Interviewer: Let's begin with the surface this binder covers on its target, Ribonuclease VapC from Hyphomicrobiales. The binder is a small helical protein of 92 residues. These are the two chains at the outset, each numbered from its first residue.
Target sequence: MTVPRVYLDTNVFITAMEQTGARSDHAWWVLSSLEAGEFAGVTSELTLSEVLVKPLERGADAVVEAYQGMIAPSVGFDVLPVDRAVLVAAARLRAGRASLKLPDAIHVATAQLGGCGFFVSADERIAVPTGMARLPLSPFTVDDIVNPK
Starting binder sequence: MIEFSLKELLIIISMAEYLQKNMSGDIKDELLKSKVDRLAENGEFYKKNPEKLEESKFTKIAAFVVFDEVSDEVGDKLPDEFQDFIEEIKSR

Computed backbone of the complex, before any changes:
């Protein structure tokens, strides 16, 4: 029996690491569940580029290095390239939905080609393909992954 | 990236616990205060389950960020033992 493959949008990591409050706690529960082996986590090399912006703006070189380690492959956690297939898939998604911005389309395309059944994001407006479930950062996110209806 | 041993990670957790209990008013950055609080609140769990700390990439990164930012913001106000720890780590 295989564990679910779950795509983690950039804002999951930023919310966990750089925000406060209940949504940050929920983001941390998602990350903790990933490390506990409750699901297989997937993200994109694009996520690396997005998480580095703020520490680079602050000149926080040590944090920049730490975040590079955060968005690196590890047991149960894949970081997938932004390759030609992803870019073509992202273009197809945008052709079908004009409001979908390119970074979001790359994330969704990466999740799709990466075989993800779930897309976890703080942004509830992101449209995902048929067969994929978009989940918010909430107290129920991990339960919805582990005990799908 | 600086790699902390398990012993060093537990010292960082103790530092976070000390800050939360004794110096919450000295941390002016609200985000840093939240990071310190989160690490401190998990302190008893990690002391009883040190293998969980050693196995958690995300918690280690959070501990490193707390160490780095605490050192910069209030490091000179910490007790001597924590100041000595900070200087030892930074000398490597």
């Amino acid at each position: 029996m295989t564990v679910p493959r779950v795509y983690l949008d950039t804002n999951v990591f930023i919310t966990a690491m750089e925000q406060t409050g209940a949504r940050s706690d929920h983001a941390w529960w998602v990350l903790s569940s990933l490390e506990a082996g409750e699901f297989a986590g997937v993200t994109s090399e694009l996520t690396l580029s997005e998480v580095l912006v703020k520490p680079l703006e602050r000149g926080a070189d040590a944090v920049v290095e730490a975040y590079q380690g955060m968005i690196a492959p590890s047991v149960g956690f894949d970081v997938l390239p932004v390759d030609r297939a992803v870019l073509v898939a992202a273009a197809r998604l945008r052709a079908g939905r004009a409001s979908l911005k390119l970074p979001d389309a790359i994330h969704v395309a990466t999740a799709q080609l990466g075989g993800c059944g779930f897309f976890v994001s703080a942004d509830e407006r992101i449209a995902v393909p048929t067969g994929m479930a978009r989940l918010p950062l909430s107290p129920f996110t991990v339960d919805d992954i582990v005990n799908p209806k | 990236m600086i790699e902390f041993s398990l012993k060093e990670l537990l010292i960082i957790i103790s530092m976070a616990e000390y800050l939360q209990k004794n110096m919450s008013g000295d941390i002016k950055d609200e985000l840093l205060k939240s990071k310190v609080d989160r690490l401190a609140e998990n302190g008893e769990f990690y002391k009883k389950n040190p293998e969980k700390l050693e196995e958690s990439k995300f918690t280690k990164i959070a501990a490193f960020v707390v160490f780095d930012e605490v050192s910069d913001e209030v490091g000179d106000k910490l007790p001597d033992e924590f100041q000595d720890f900070i200087e030892e780590i930074k000398s490597r």
What does the binder meet there?

Designer: Mostly helices, with a greasy patch edged by charge. Target residues F13, W28, L31, L34 and M70 offer hydrophobic surface, while target D25 and E35 add negative charge. The binder answers mainly with helices 2 and 4. On helix 4, F58 packs into the greasy patch and K57 reaches the target's backbone at M70 and A72. On helix 2, R38 pairs with D25. Everything here is computed, not measured: the structures are predicted, and each verdict on binding is read from how the predicted interface rates. Whether any version really binds is unknown.

Interviewer: The first candidate joins two mutations on the parent sequence, L19V in helix 1 and E55Q in helix 3. What happens to binding in the L19V + E55Q variant?

Designer: It likely stays put, so the parent sequence is unchanged. L19 has no steady contact with the target, and neither does V19. E55 only comes near target E35, and Q55 does the same. With so little touching the target at either position, a flat prediction is unsurprising.

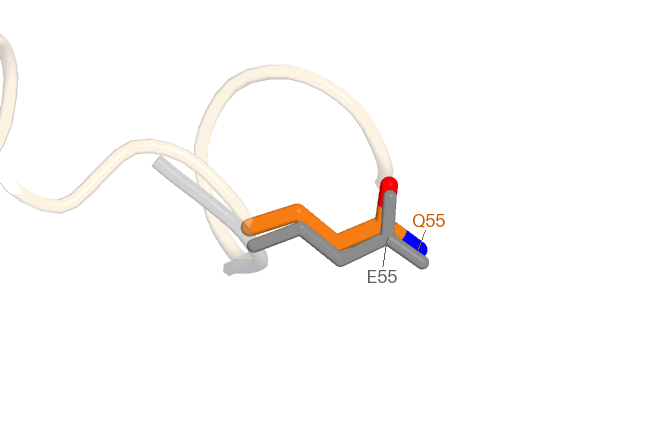
Close-up of E55Q from the L19V + E55Q candidate, with the old side chain in gray, the new one in orange and the target in blue; no target residue is close enough to be drawn. Throughout, dashed lines are the polar contacts of just the one model drawn; some don't hold up in repeat predictions, and the text doesn't count them.

Interviewer: Now E55Q alone, on that same parent. What consequence does it have for the binding of the binder to the target?

Designer: Binding is predicted to become stronger, and E55Q joins the parent sequence. Residue 55 still only skirts target E35. Swapping a negative side chain for a neutral one may ease repulsion there, but that is tentative, since the same swap alongside L19V brings no gain. Elsewhere, K57 adds a hydrogen bond to the backbone of G69 and I61 now packs on A66, while M1 and F58 give up some packing.

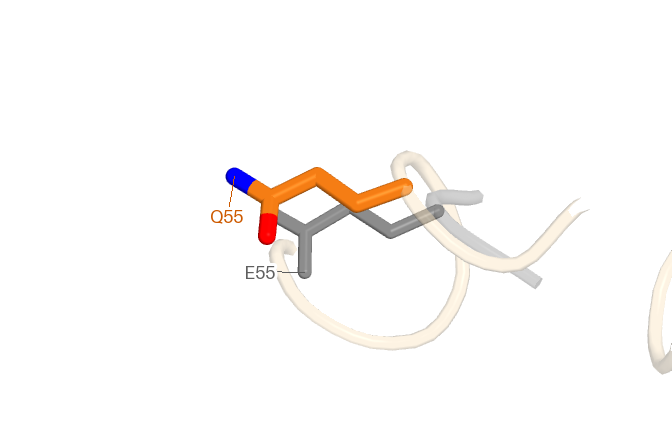
Close-up of E55Q made alone, with no target residue close enough to be drawn.

Interviewer: Next is S34D, on helix 2. Does the S34D variant weaken or strengthen the association of the binder with the target?

Designer: It weakens it, by prediction, and the parent sequence keeps S34. Serine packs against target T20, and aspartate does too. The contacts therefore don't explain the drop. The plain chemical difference is a new negative charge.

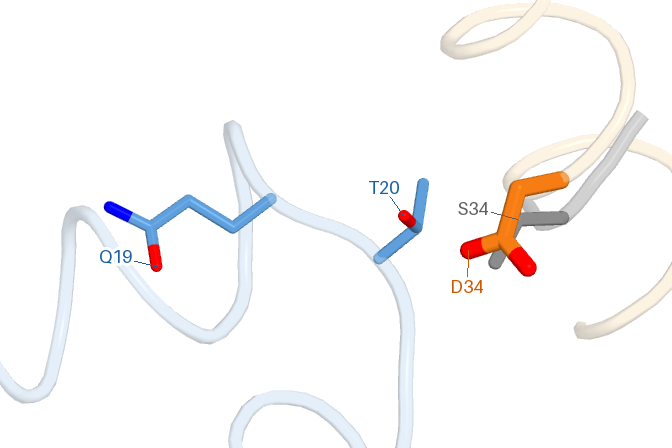
Close-up of S34D on the binder, with target residues Q19 and T20.

Interviewer: Moving to helix 4, what happens to binding in the F64E variant?

Designer: It likely goes down, so F64 stays. The phenylalanine packs on target A62 and E65, and the glutamate holds no steady contact with the target. M1 also loses its backbone hydrogen bond to E65. A likely reason is that a charged side chain replaces a hydrophobic one and sits near E65, which is itself negative.

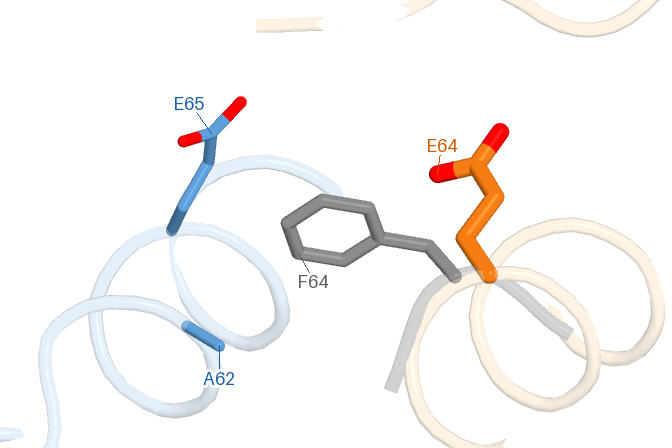
Close-up of F64E on the binder, with target residues A62 and E65.

Interviewer: Back on helix 2, what consequence does L31I have for the binding of the binder to the target?

Designer: None is predicted; binding is unchanged, and L31 remains in the parent sequence. Leucine packs on target E18, Q19 and T20. Isoleucine keeps E18 and T20 but lets go of Q19. The two side chains are alike in size and greasiness, which probably accounts for the tie.

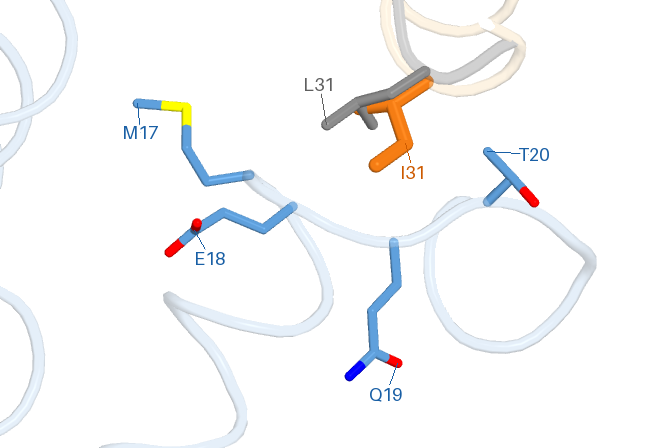
Close-up of L31I on the binder, with target residues M17, E18, Q19 and T20.

Interviewer: A similar exchange on helix 4 is I61L. Does it weaken or strengthen the association of the binder with the target?

Designer: It does neither, as far as the prediction can tell, and I61 stays. Both residues pack on target A66, G69 and M70. This again looks like one aliphatic side chain standing in for another of the same size.

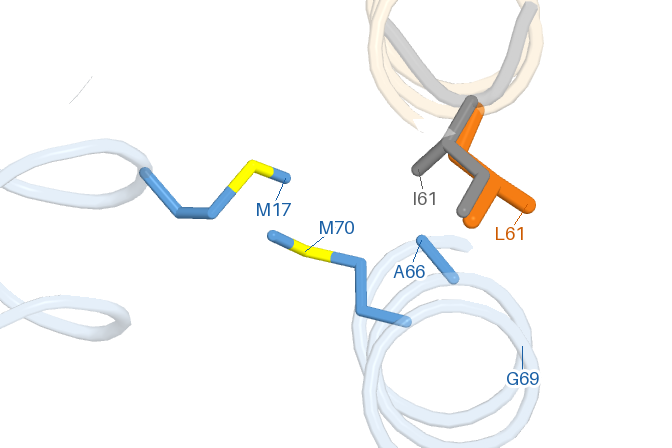
Close-up of I61L on the binder, with target residues M17, A66, G69 and M70.

Interviewer: The next candidate brings back L19V and adds F58V on helix 4. What happens to binding in the L19V + F58V variant?

Designer: It likely goes up, and both mutations enter the parent sequence beside E55Q. F58 packs on target W28, L31, L34, E35 and M70. V58 keeps only W28 and E35, along with the backbone hydrogen bond to E35. Less contact with a better prediction is a puzzle the contacts don't resolve. Position 19 still doesn't touch the target, and because the mutations arrive together, neither can be given the credit.

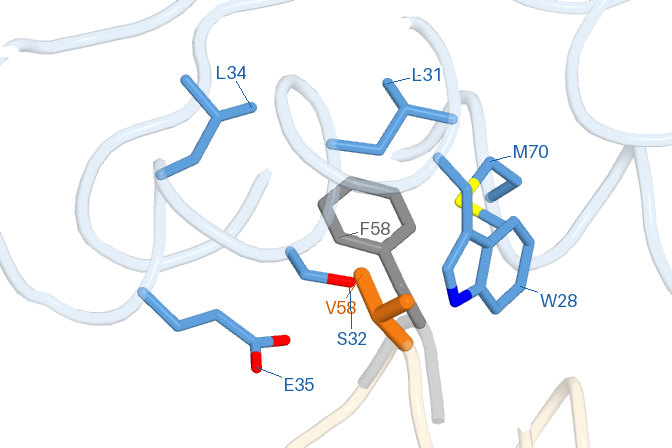
Close-up of F58V from the L19V + F58V candidate, with target residues W28, L31, S32, L34, E35 and M70.

Interviewer: With valine now at 58, the next candidate puts an aromatic residue back: V58Y. What consequence does it have for the binding of the binder to the target?

Designer: Binding becomes weaker in the prediction, and V58 stays. Tyrosine regains packing on target L31 and M70, keeps W28 and E35, and leaves the backbone hydrogen bond intact. K57 no longer packs on S74, but that is a small change. The local contacts look richer, so they don't explain the loss.

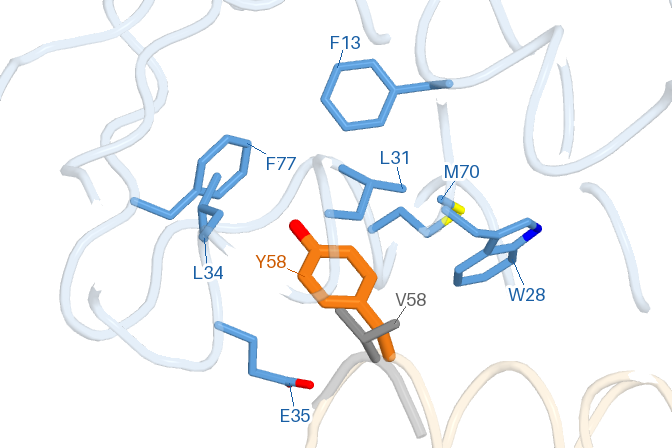
Close-up of V58Y on the binder, with target residues F13, W28, L31, L34, E35, M70 and F77.

Interviewer: Further along helix 4 is E69R, a reversal of charge. Does the E69R variant weaken or strengthen the association of the binder with the target?

Designer: It is expected to weaken it, so E69 is kept. The glutamate lies near target V63 without firm contact, and the arginine has no steady contact at all. K35 even picks up a hydrogen bond to the backbone of M17. The contacts give no clear cause; the reversed charge is the obvious suspect, but only that.

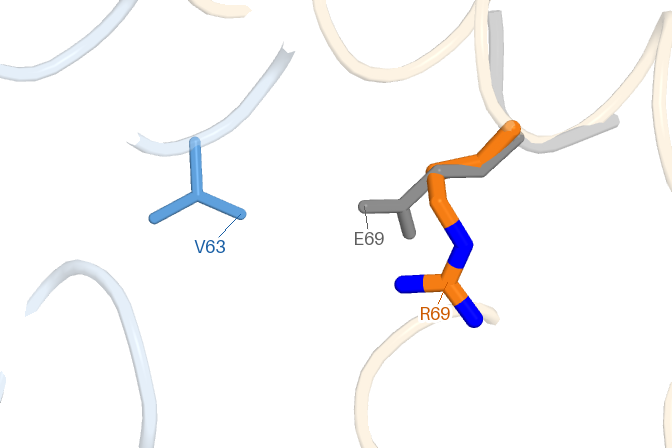
Close-up of E69R on the binder, with target residue V63.

Interviewer: S34D returns, this time on the updated parent sequence. What happens to binding in this S34D variant?

Designer: It likely goes down, as it does on the earlier parent, and S34 stays. D34 still packs on target T20, but now its negative charge lies close to D25, also negative. Repulsion between them is a reasonable inference. R38 also drops its hydrogen bond to the backbone of A16.

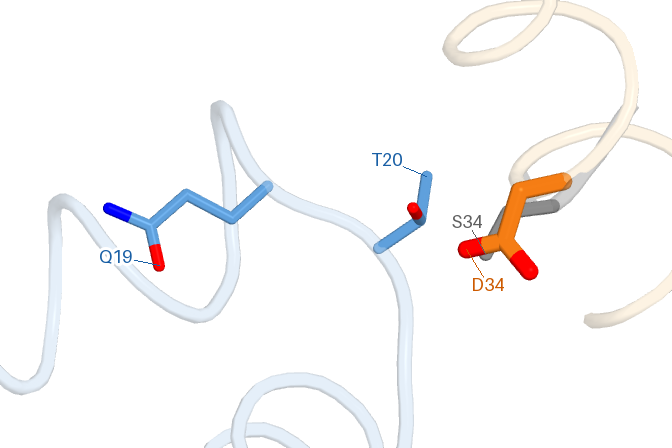
Close-up of S34D on the updated parent sequence, with target residues Q19 and T20.

Interviewer: The next candidate changes both helices at once, with L31Y on helix 2 and I61T on helix 4. What consequence does L31Y + I61T have for the binding of the binder to the target?

Designer: Binding becomes much weaker in the prediction, and neither mutation is kept. In the parent sequence, L31 packs on target E18, Q19 and T20, and I61 on A66, G69 and M70. For the variant, the model can't place the binder reliably, so its new contacts can't be read. Threonine is smaller and more polar than isoleucine, which may cost packing, but the two mutations can't be separated.

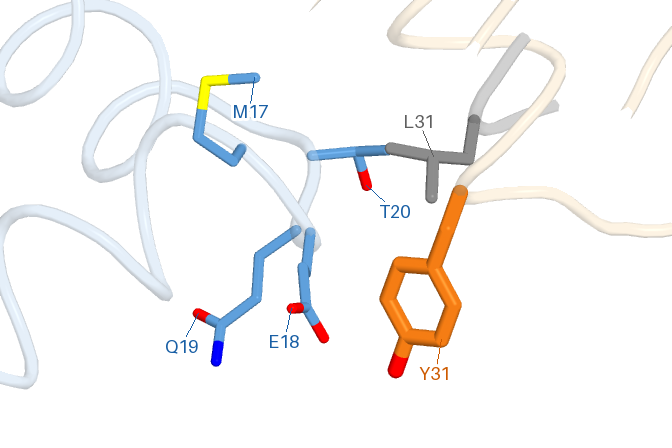
Close-up of L31Y from the L31Y + I61T candidate, with target residues M17, E18, Q19 and T20.

Interviewer: Another pair follows, K35L on helix 2 and I61F on helix 4. Does the K35L + I61F variant weaken or strengthen the association of the binder with the target?

Designer: It weakens it greatly, by prediction, and the parent sequence stays as it is. K35 lies near target M17, while L35 sits near W28, neither with firm contact. F61 packs on M17, A66, Y67 and M70, so it isn't short of partners. Around them, L31 loses Q19, S34 loses T20 and K57 loses S74. Perhaps the larger ring disturbs its neighbors, though the pair leaves that unproven.

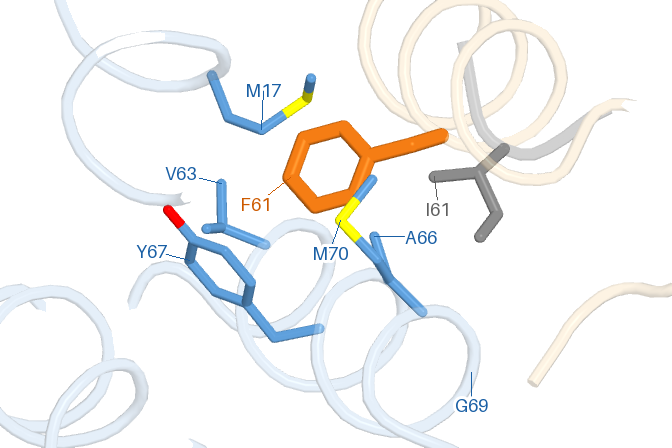
Close-up of I61F from the K35L + I61F candidate, with target residues M17, V63, A66, Y67, G69 and M70.

Interviewer: Then a single mutation on helix 2, R38M. What happens to binding in the R38M variant?

Designer: It likely goes down, and by a wide margin, so R38 stays. The arginine forms a salt bridge with target D25, hydrogen-bonds to S24 and to the backbone of A16 and S24, and packs on W28. Methionine keeps only the packing on W28. Losing the positive charge opposite D25 is the likely reason.

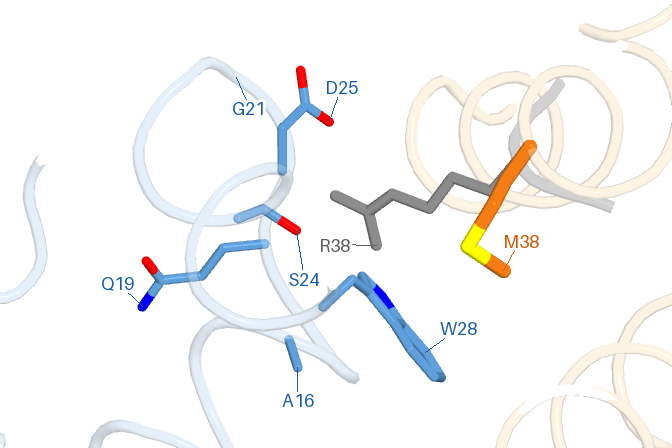
Close-up of R38M on the binder, with target residues A16, Q19, G21, S24, D25 and W28.

Interviewer: Two neighbors on helix 2 change next, E30I and L31G. What consequence does E30I + L31G have for the binding of the binder to the target?

Designer: Binding becomes far weaker in the prediction, and both are dropped. I30 gains packing on target T20, which E30 only approaches. G31, with no side chain to speak of, merely comes near M17 and E18, where L31 packs on E18, Q19 and T20. The missing leucine is a plausible cause, but the pair doesn't isolate it.

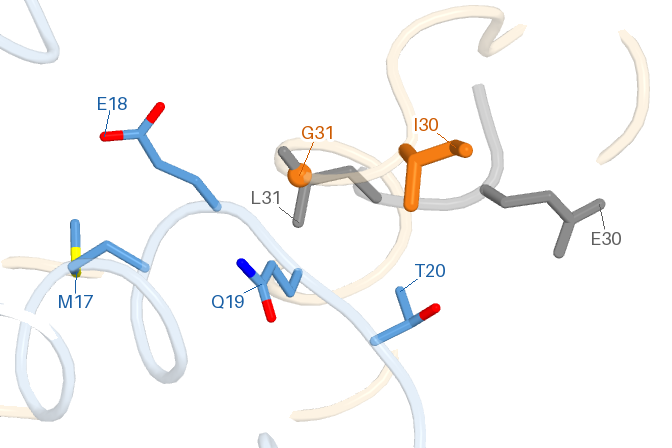
Close-up of E30I + L31G on the binder, with target residues M17, E18, Q19 and T20.

Interviewer: On helix 4, the next candidate joins K57S and V58H. Does the K57S + V58H variant weaken or strengthen the association of the binder with the target?

Designer: It weakens it severely, according to the prediction, and the parent sequence holds. K57 does a lot there: its side chain hydrogen-bonds to target S74 and to the backbone of M70 and A72, and its own backbone bonds to E35. V58 packs on W28 and E35. The variant has no dependable predicted placement, so its contacts can't be compared. Serine is too short to replace lysine's reach, a likely part of the loss, though V58H may share the blame.

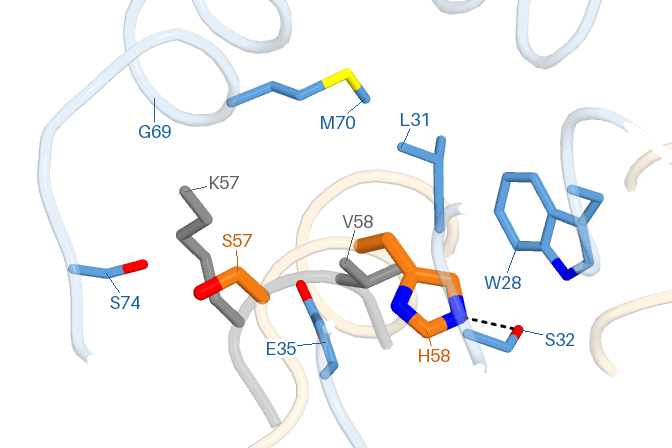
Close-up of K57S + V58H on the binder, with target residues W28, L31, S32, E35, G69, M70 and S74.

Interviewer: Still on helix 4, what happens to binding in the A62L variant?

Designer: It likely goes up, and A62L joins the parent sequence. Alanine packs on target W28, and so does leucine. The partner is the same, so the inference rests on size: a larger hydrophobic side chain can cover more of the tryptophan.

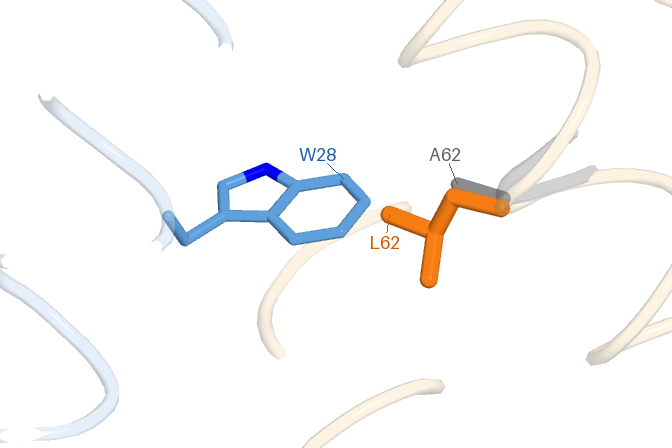
Close-up of A62L on the binder, with target residue W28.

Interviewer: On that parent comes K35Y, paired with V58Y. What consequence does K35Y + V58Y have for the binding of the binder to the target?

Designer: Binding becomes stronger in the prediction, and both mutations are carried forward. Y35 packs on target M17 and E18 and hydrogen-bonds to Y67, where K35 only nears M17. Y58 adds F13, L34 and M70 to the W28, L31 and E35 packing of V58. The binder also shifts on the surface, and D29 gains a salt bridge with R58. Aromatic side chains that reach more of the greasy patch may help, but V58Y alone is predicted to weaken binding on a parent without A62L. The gain may therefore depend on K35Y, on L62 or on the combination.

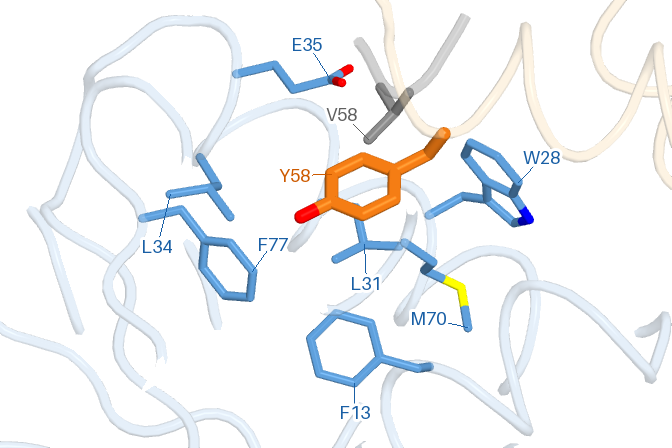
Close-up of V58Y from the K35Y + V58Y candidate, with target residues F13, W28, L31, L34, E35, M70 and F77.

Interviewer: Where does that leave the sequence?

Designer: This last candidate is the best overall, with a large predicted gain over the start. It carries L19V, K35Y, E55Q, F58Y and A62L relative to the starting binder.
Final binder sequence: MIEFSLKELLIIISMAEYVQKNMSGDIKDELLKSYVDRLAENGEFYKKNPEKLEQSKYTKILAFVVFDEVSDEVGDKLPDEFQDFIEEIKSR

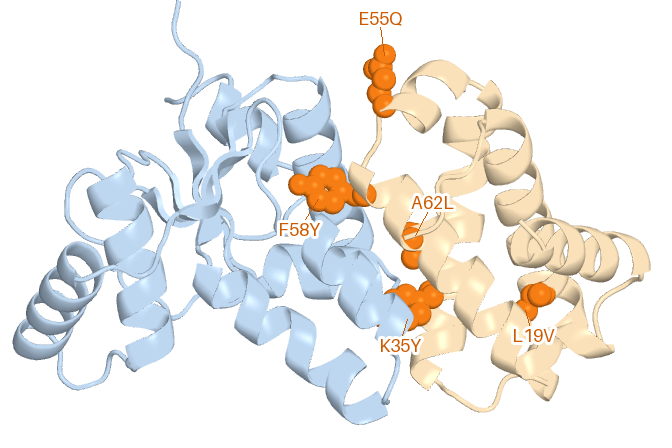
The whole final complex, with the target in pale blue, the binder in pale orange and the side chains that differ from the start as orange spheres.

Interviewer: So what does this target want from a binder?

Designer: The predictions favor a positive, hydrogen-bonding side chain at 38, facing target D25 and S24; R38M is the clearest single loss. They also favor keeping lysine at 57, which reaches the backbone of M70 and A72, though its only test is shared with V58H.

The greasy surface calls for hydrophobic side chains. At 64, phenylalanine is favored over glutamate. At 62, leucine is favored over alanine. At 31 and 61, leucine and isoleucine are interchangeable in the prediction, while glycine or tyrosine at 31, and threonine or phenylalanine at 61, appear only in pairs that fare far worse.

Position 58 depends on its surroundings: valine does better than tyrosine on one parent, yet tyrosine belongs to the final pair with Y35. That makes 35 and 58 worth testing together, with an aromatic at 35 to meet M17 and Y67.

What to avoid is negative charge at 34, near D25, which is predicted to hurt on both parents tried. Glutamate at 69 is better left alone: reversing it is predicted to weaken binding, and in the final model it pairs with target R58. A neutral glutamine at 55, near E35, is a milder preference, and position 19 touches nothing on the target, so it offers little to build on.